A phenylalanine sits on a strand of this bacterial DUF4258 domain-containing protein, among tyrosines and histidines that give the site an aromatic character. Facing it is a 91-residue minibinder. The structures here are computed, and every gain or loss in binding is a model's assessment of the interface, never a measurement.

Target sequence: MEREEQMELYKSEEVTRLLESMNIHDEELTEVILHGEATGQKFYHPETEKYLAYKRLGQATYYVLYSVKESQYIVDSAYWHKSELS

Starting binder: SSEREELLKELGLEGYEILGEVEVNDDDDEDKRLTFLFARDKKGRNVLLPFREKKLRKIARRLFRLSPNATPAEPFKHMPSSMFKDIVDDQ

This is the structural model for those sequences.
């Protein structure tokens, strides 16, 4: 059985409260980021060095804005909406 | 089309594939508007391209409308400005 390294997420207190108000949990953040990293389905913003990753999770599409620093994923924002098109 | 190629050149995006577009910021304040193009660069990397100036935002929107592979509204449509507040400033 292969061991997986745990993804280290960092969220400021402000971001944590925002994401809790939107019912977005670390599980969704991790899944979206890992998907973007593994598949390249992410958009890069060079001026801020941030990435926007996205993934359809069930009936919703999730978006996570993040950066990578010293082996941590710093989550700056996330959002979801109902998915209508495939 | 030749118009699409001219607009790409005007934005410095020759060879890019436009994938999507989103407007960010409040419609009530033109000076706070920001348009993102979602694009693939010449190396195949997916990039977010911000445009703040009104002239450039109009060009970006027109380019998006002329782009044959710019699709589906769902993944790139209706994202709120609050998601991008660290990129969007108050200027």
């Amino acid at each position: 059985m292969e061991r997986e390294e745990q993804m280290e997420l960092y969220k400021s207190e402000e971001v944590t409260r925002l994401l809790e108000s939107m019912n977005i949990h670390d599980e969704e953040l991790t899944e979206v980021i890992l998907h973007g990293e593994a598949t390249g389905q992410k958009f890069y913003h060079p001026e801020t060095e941030k990435y926007l990753a996205y993934k359809r999770l069930g009936q919703a599409t999730y978006y996570v804005l993040y950066s990578v620093k010293e082996s941590q994923y710093i989550v700056d924002s996330a959002y979801w909406h109902k998915s209508e098109l495939s | 089309s030749s118009e699409r190629e001219e607009l790409l050149k005007e934005l410095g995006l020759e060879g890019y594939e436009i994938l999507g577009e989103v407007e960010v910021n409040d419609d009530d304040d033109e000076d706070k508007r920001l348009t993102f193009l979602f694009a693939r660069d010449k190396k195949g990397r997916n990039v977010l391209l911000p445009f703040r100036e009104k002239k450039l935002r109009k060009i970006a929107r027109r380019l998006f409308r002329l782009s044959p592979n710019a699709t589906p509204a769902e993944p790139f449509k209706h994202m709120p400005s609050s998601m991008f507040k660290d990129i969007v400033d108050d200027q």

At the start, binder residues L19, F38, N46 and F76 gather around that phenylalanine, target F43. The binder's third strand forms backbone hydrogen bonds with target Y44, while its last two helices and the loop between them lie across target L52, Y63 and Y79. Each round mutates the reference, the best design so far.

## Round 1

With A39E + E74T + F84Y in place, predicted binding is weaker than for the starting design, which remains the reference. The model cannot place this variant reliably. Binder E74 had touched target H81 and E84, F84 had rested on target L52, and A39 had grazed target F43. New polar groups near those last two hydrophobic side chains may be costly, but the mutations cannot be judged separately.

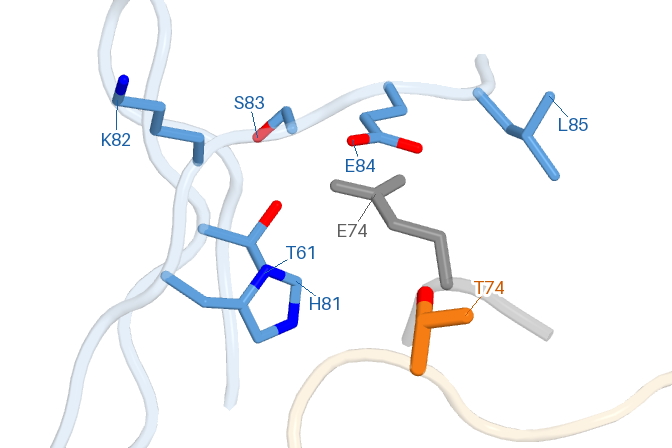
E74T near target H81, S83 and E84, overlaid on the earlier pose, with the old side chain gray, the new one orange and the target blue. Here and below, any dashes link polar atoms that lie close in one sampled model; some don't hold up in repeat predictions, and the text doesn't count them.

## Round 2

When L48I + P75I + H78N + M83I is applied, contact with the target should strengthen. Binder I48 keeps the backbone pairing with target Y44 and now packs against target F43 and L52. I75 reaches target Y54 and Y63, where proline offered just a backbone hydrogen bond, and N78 settles against target H81.

There are losses too: I83 keeps only target Y79 from methionine's broader footprint, and binder D86 swaps its salt bridge to target K50 for a backbone hydrogen bond. Branched hydrocarbon against aromatic rings plausibly outweighs them. All four mutations enter the reference.

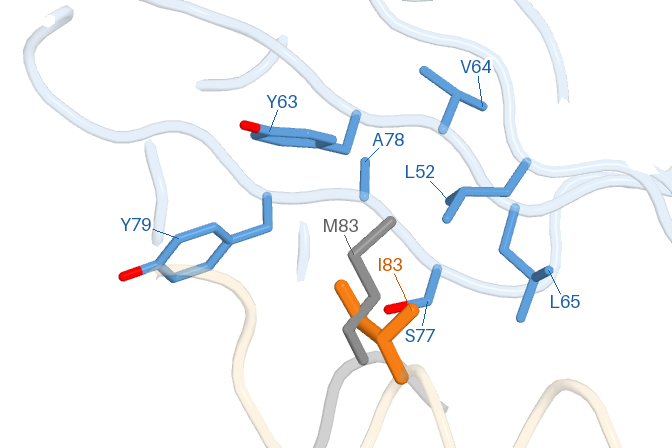
M83I beside target Y63, A78 and Y79.

## Round 3

Following I48N + I83V + I87L, the modelled complex is far less stable, and the variant is dropped. No dependable pose emerges. Asparagine puts a polar amide where binder I48 met target F43 and L52, a likely liability. The subtler changes shorten the side chain on target Y79 and reshape the one on target H45 and L65.

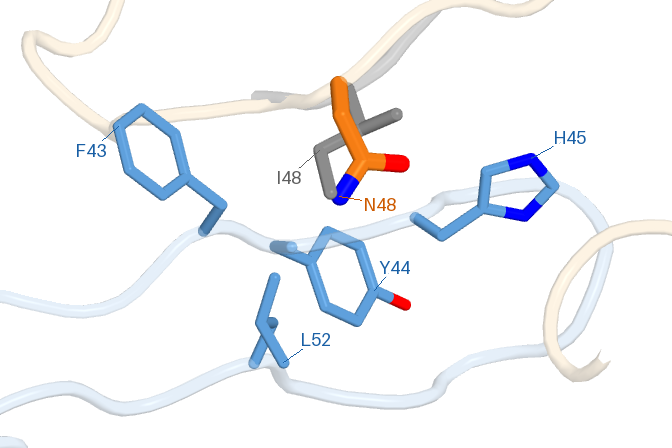
I48N with target F43, Y44, H45 and L52.

## Round 4

Predicted affinity following P50S increases sharply over the reference. Proline simply leaned on target H45, whereas serine forms a hydrogen bond with it. Nearby, binder I48 trades a backbone hydrogen bond to H45 for packing against it.

A small hydroxyl suits a histidine, which can donate or accept a hydrogen bond, and removing proline may also relax the strand. Whatever the mechanism, this mutation earns the credit alone and joins the reference.

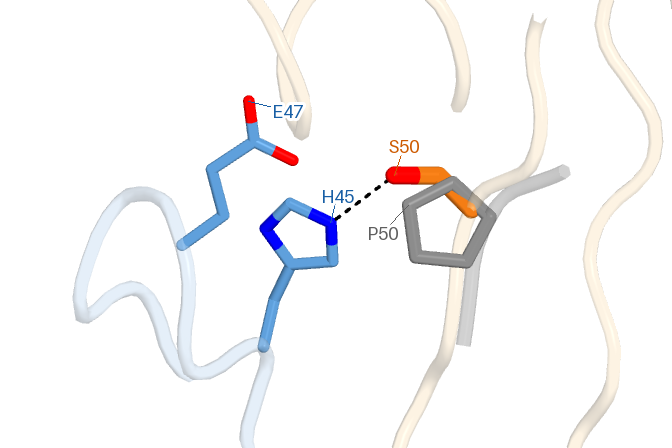
P50S beside target H45 and E47.

## Round 5

Carrying V47Y + F76I + P80A + D89K, the binder is predicted to bind much more weakly, so the reference stands. The variant has no trustworthy pose. It gives up the binder F76 ring on target F43 and the P80 ring on target Y79, adds bulk at 47, and puts a positive charge near target K50. Any of these could contribute.

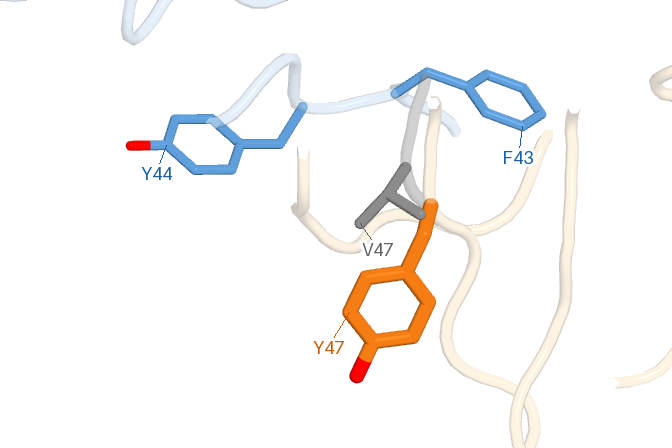
V47Y near target F43 and Y44, overlaid on the earlier pose.

## Round 6

The L49F variant, modelled with the target, seems no different as a binder and is not kept. Leucine packed against target P46. Phenylalanine only brushes it, while binder V47 picks up the contact. This position appears to gain nothing from a larger ring.

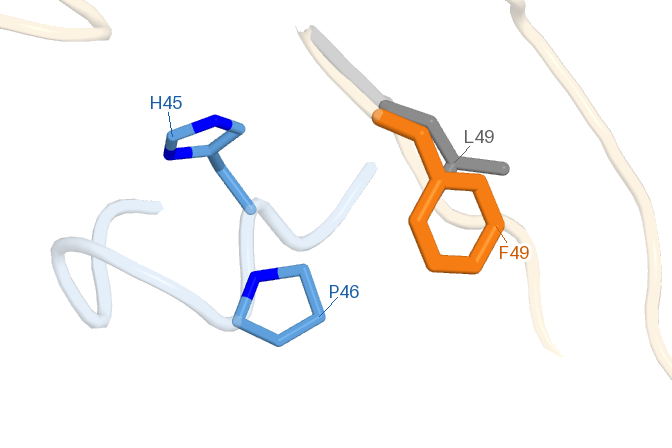
L49F beside target H45 and P46.

## Round 7

With S50Y + I75T + P80V in place, predicted binding is far weaker, and the reference holds. The model finds no convincing arrangement. Tyrosine has a hydroxyl, but probably carries it too far out to mimic binder S50 at target H45. Threonine also makes the contact with target Y54 and Y63 more polar, and valine replaces the proline on target Y79.

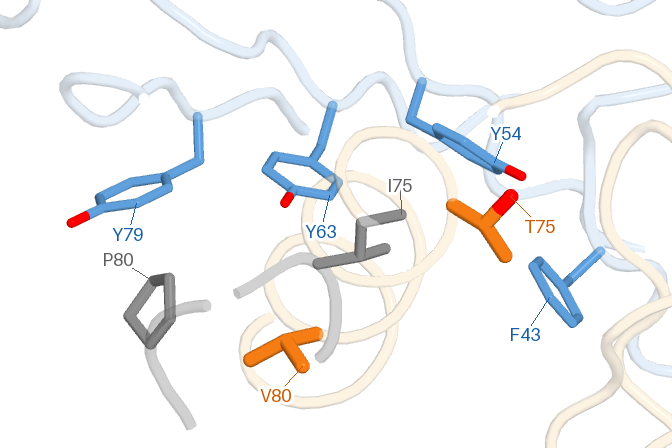
P80V and I75T near target Y54, Y63 and Y79, overlaid on the earlier pose.

## Round 8

When F38E + M79Y + D86R + V88A is applied, contact with the target should weaken greatly, and the set is discarded. With no reliable pose, the cause is open. Glutamate replaces a ring on target F43, arginine brings like charge toward target K50, and tyrosine must fit where flexible methionine met target L52 and Y63. Binder V88 had little contact to lose.

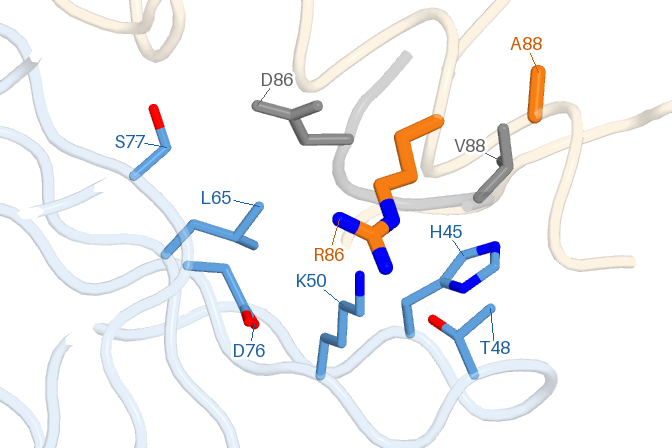
D86R and V88A near target H45, T48 and K50, overlaid on the earlier pose.

## Round 9

Following F38D, the complex is predicted to be much less stable, so F38 stays. This single change is enough to leave the model without a credible pose. Binder F38 packed against target F43, and a short, charged aspartate is a poor substitute because it prefers water to an aromatic face. By extension, F38E may well have hurt the previous round.

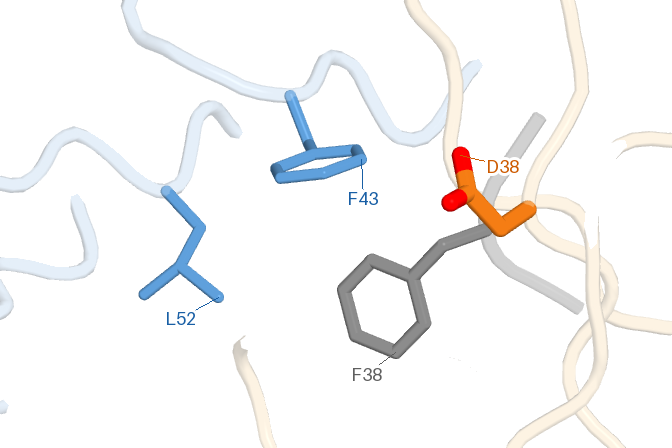
F38D with target F43 and L52.

## Round 10

Predicted affinity following L49M + E74P + M79Q + D86Q is about level with the reference, which is retained. Binder M49 lets go of target P46, and position 74 stays marginal. Q79 moves from target L52 and Y63 to target Y79, and binder F76 loses target F43.

In return, Q86 keeps the backbone hydrogen bond to target K50 and adds a hydrogen bond to target S77, while binder I83 gains target S77 and A78. The changes seem to balance, and the charge at 86 looks dispensable in this setting.

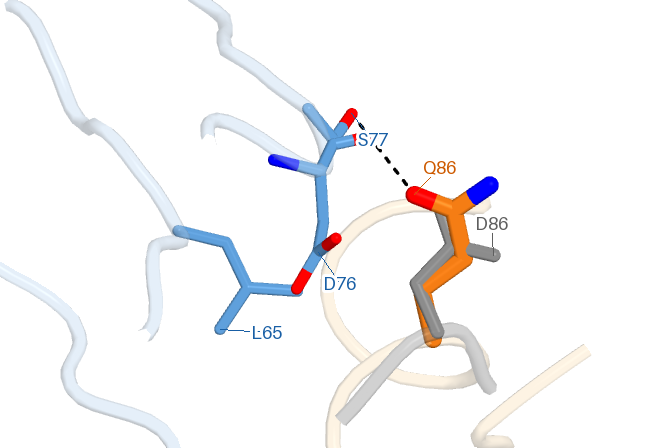
D86Q near target L65, D76 and S77.

## Round 11

Carrying F38Q + E74T + P80Y, the binder is greatly impaired in predicted binding and is set aside. Glutamine still reaches target F43, but Y80 loses proline's contact with target Y79, and T74 holds nothing steadily. The binder shifts, giving up target H81 and backbone hydrogen bonds to target K50 and T48. Merely touching F43 from position 38 does not secure the interface.

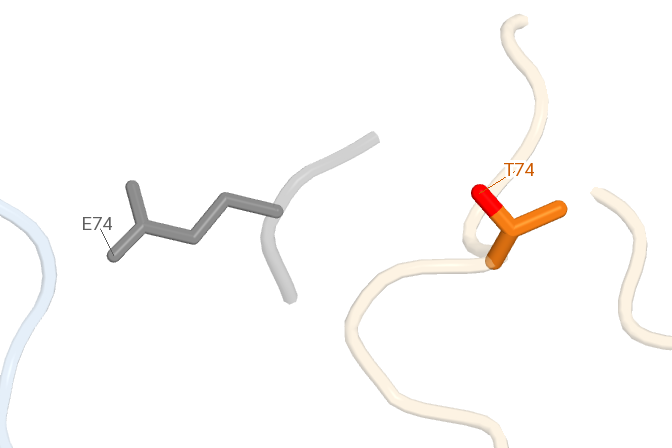
E74T, with the old binder overlaid on the new pose and no target residue close enough to draw.

## Round 12

The F64R + P72V + E74Q variant looks like a stronger binder in the model and becomes the reference. Valine packs against target F43, which proline did not steadily reach. Binder F76 now also spreads across target L52, Y54 and Y63, although I48 loses L52 and I75 loses its packing on Y63.

Neither R64 nor Q74 makes a lasting target contact. That makes V72 the natural suspect, though the others could act indirectly.

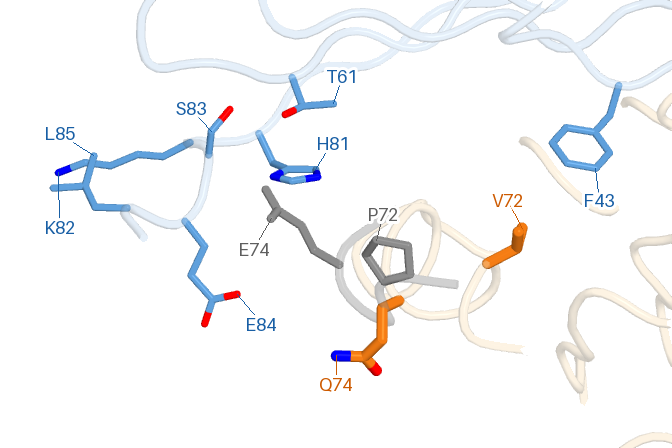
E74Q and P72V with target F43, H81 and E84.

## Round 13

With K77H + M79W + D89E in place, predicted binding is far weaker, and none is adopted. Tryptophan keeps target L52 but loses Y63, E89 lacks the backbone hydrogen bond to target K50, and H77 has no steady partner. The pose moves, pulling binder F76 off target L52 and Y54. A large, rigid ring at 79 may crowd this patch.

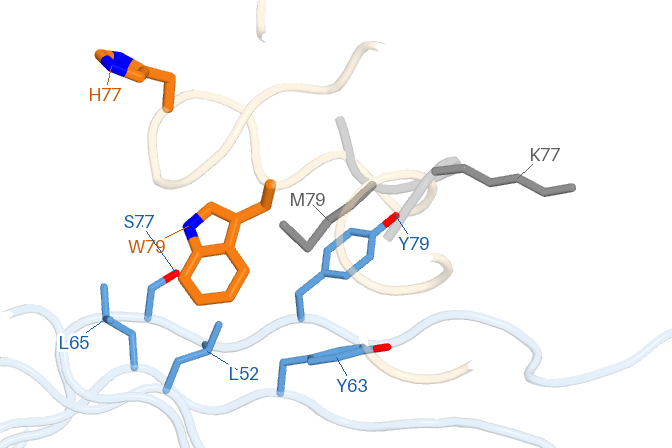
M79W and K77H near target L52, Y63 and Y79, with the old binder overlaid on the new pose.

## Round 14

When R45T + V47L + V72I + P80E is applied, contact with the target should weaken severely, leaving the reference as it is. No pose can be trusted. Binder R45 had lain against target Y44, V72 against F43 and P80 against Y79. Shortening the first, enlarging the second or charging the third could each disturb the fit, while V47 was barely involved.

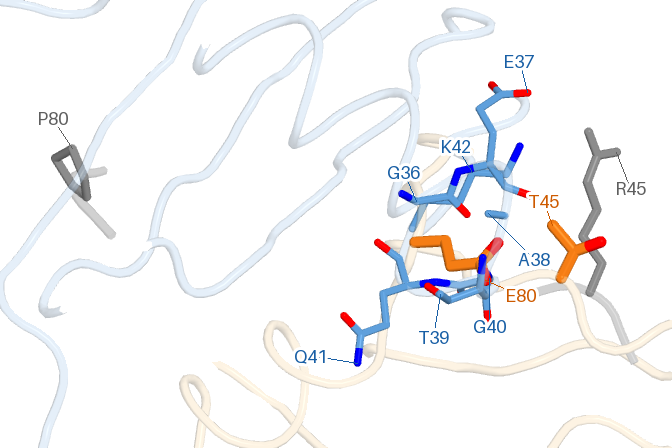
P80E and R45T, overlaid on the earlier pose, with target G40, Q41 and K42 among the residues drawn.

## Round 15

Following L19F + K77Q + P80T + I83T, the modelled complex is far less stable, and the reference is unchanged. Binder F19 still meets target F43, T80 still meets target Y79, and position 77 had little to lose. The clearest loss is at 83, where polar threonine leaves Y79. These modest contact changes do not fully explain so large a drop.

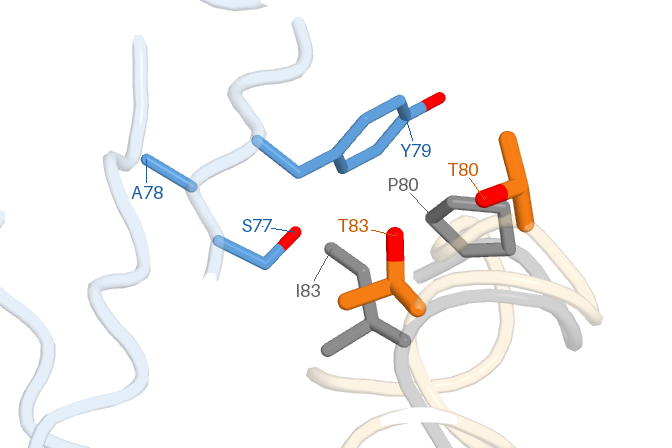
I83T and P80T beside target S77, A78 and Y79.

## Round 16

Predicted affinity following N46Y + V47T + I48K falls steeply, and the variant is rejected. It yields no reliable pose. All three mutations lie along the binder strand that pairs with target Y44. Tyrosine replaces the asparagine that hydrogen-bonded to the backbone of target G40, and lysine puts a charge where isoleucine met target F43 and H45. Backbone pairing probably needs compatible side chains around it.

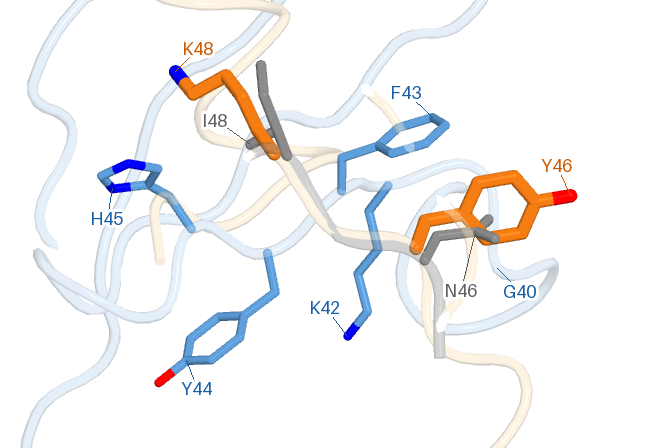
N46Y and I48K near target G40, F43, Y44 and H45, overlaid on the earlier pose.

## Round 17

Carrying S50N + F76L + M79V + D86L, the binder is expected to bind much more weakly and goes no further. It shifts, and none of the new residues holds a steady contact. Gone are the hydrogen bonds to target H45 and K50 and the packing from binder 76 and 79 around target L52 and Y63. Leucine and valine are hydrophobic, but may be too short to replace what was there.

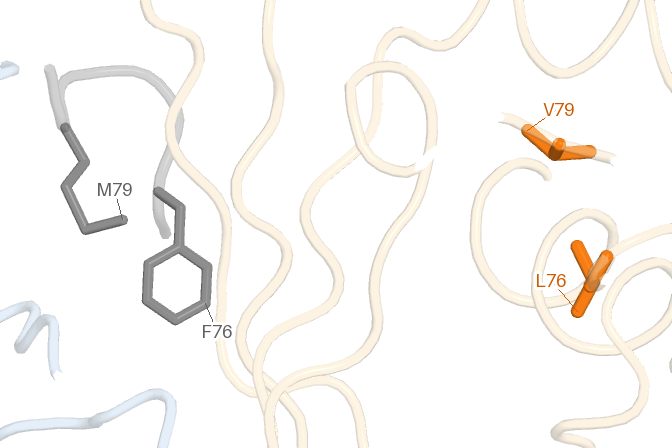
F76L and M79V, with the old binder overlaid on the new pose and no target residue close enough to draw.

## Round 18

The A39V + V47F + S50G + F76L variant appears to be a far weaker binder in the model, so the reference stays. Its placement is uncertain. Glycine removes the hydroxyl facing target H45, leucine removes the broad ring at 76, and positions 39 and 47 grow close to target F43. Changes at 50 and 76 again come together, so their costs cannot be separated.

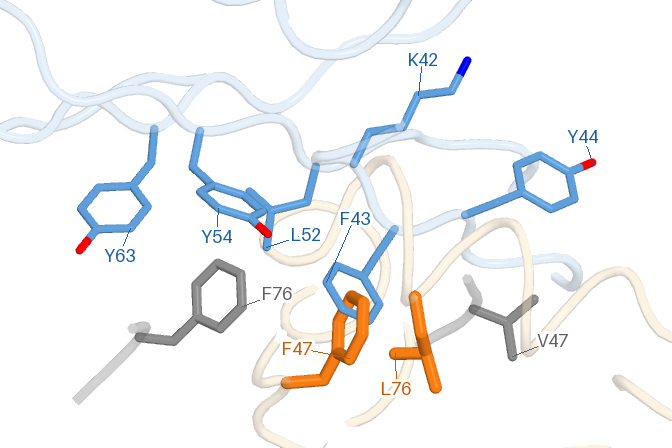
F76L and V47F near target F43, L52, Y54 and Y63, overlaid on the earlier pose.

## Round 19

With Q74E in place, predicted binding is about the same as for the reference, which keeps glutamine. Neither side chain makes steady contact with the target. This reversal suggests that the gain in round 12 came from P72V, F64R or both.

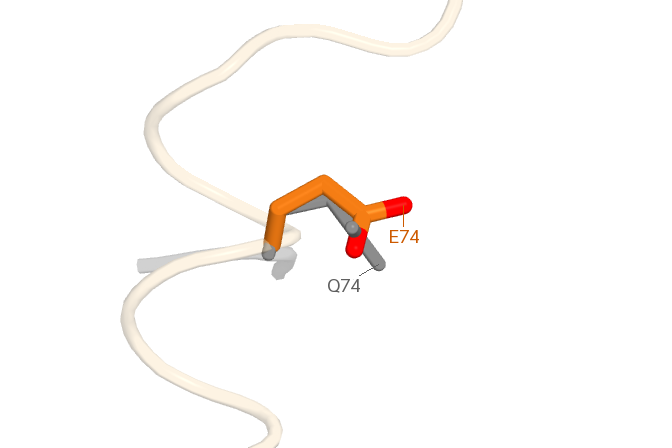
Q74E, with no target residue close enough to draw.

## What this target wants

The best design is the one from round 12, carrying L48I + P50S + F64R + P72V + E74Q + P75I + H78N + M83I. Its modelled interface is confident, and it is predicted to bind far better than the start.

Final binder: SSEREELLKELGLEGYEILGEVEVNDDDDEDKRLTFLFARDKKGRNVILSFREKKLRKIARRLRRLSPNATVAQIFKNMPSSIFKDIVDDQ

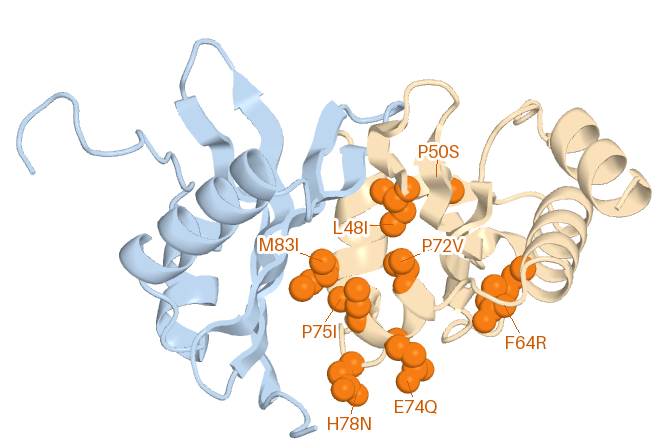
The final complex, with the target pale blue, the binder pale orange and the side chains that differ from the start as orange spheres.

The predictions favor a close, largely hydrophobic surround for target F43, supplied by binder L19, F38, I48, V72 and F76. Beside it, binder N46 and I48 pair with the backbone of target Y44, and a small hydrogen-bonding serine at 50 meets target H45. Single mutations give the firmest evidence: serine over proline at 50, and phenylalanine over aspartate at 38.

More tentatively, the predictions favor a broad aromatic ring at binder 76 and isoleucine at 75 for the patch around target L52, Y54 and Y63. Binder P80 and I83 cover target Y79, I87 lies against target H45 and L65, and positions 86 and 89 make backbone hydrogen bonds to target K50.

Binder positions 49 and 74 look tolerant, and 79 and 86 accept glutamine in one combination. The changes to avoid are charged or polar replacements at 38 and 48 and, on evidence from combined mutations only, bulky rings at 47 and 79, smaller side chains at 76 and 83, and loss of the proline at 80.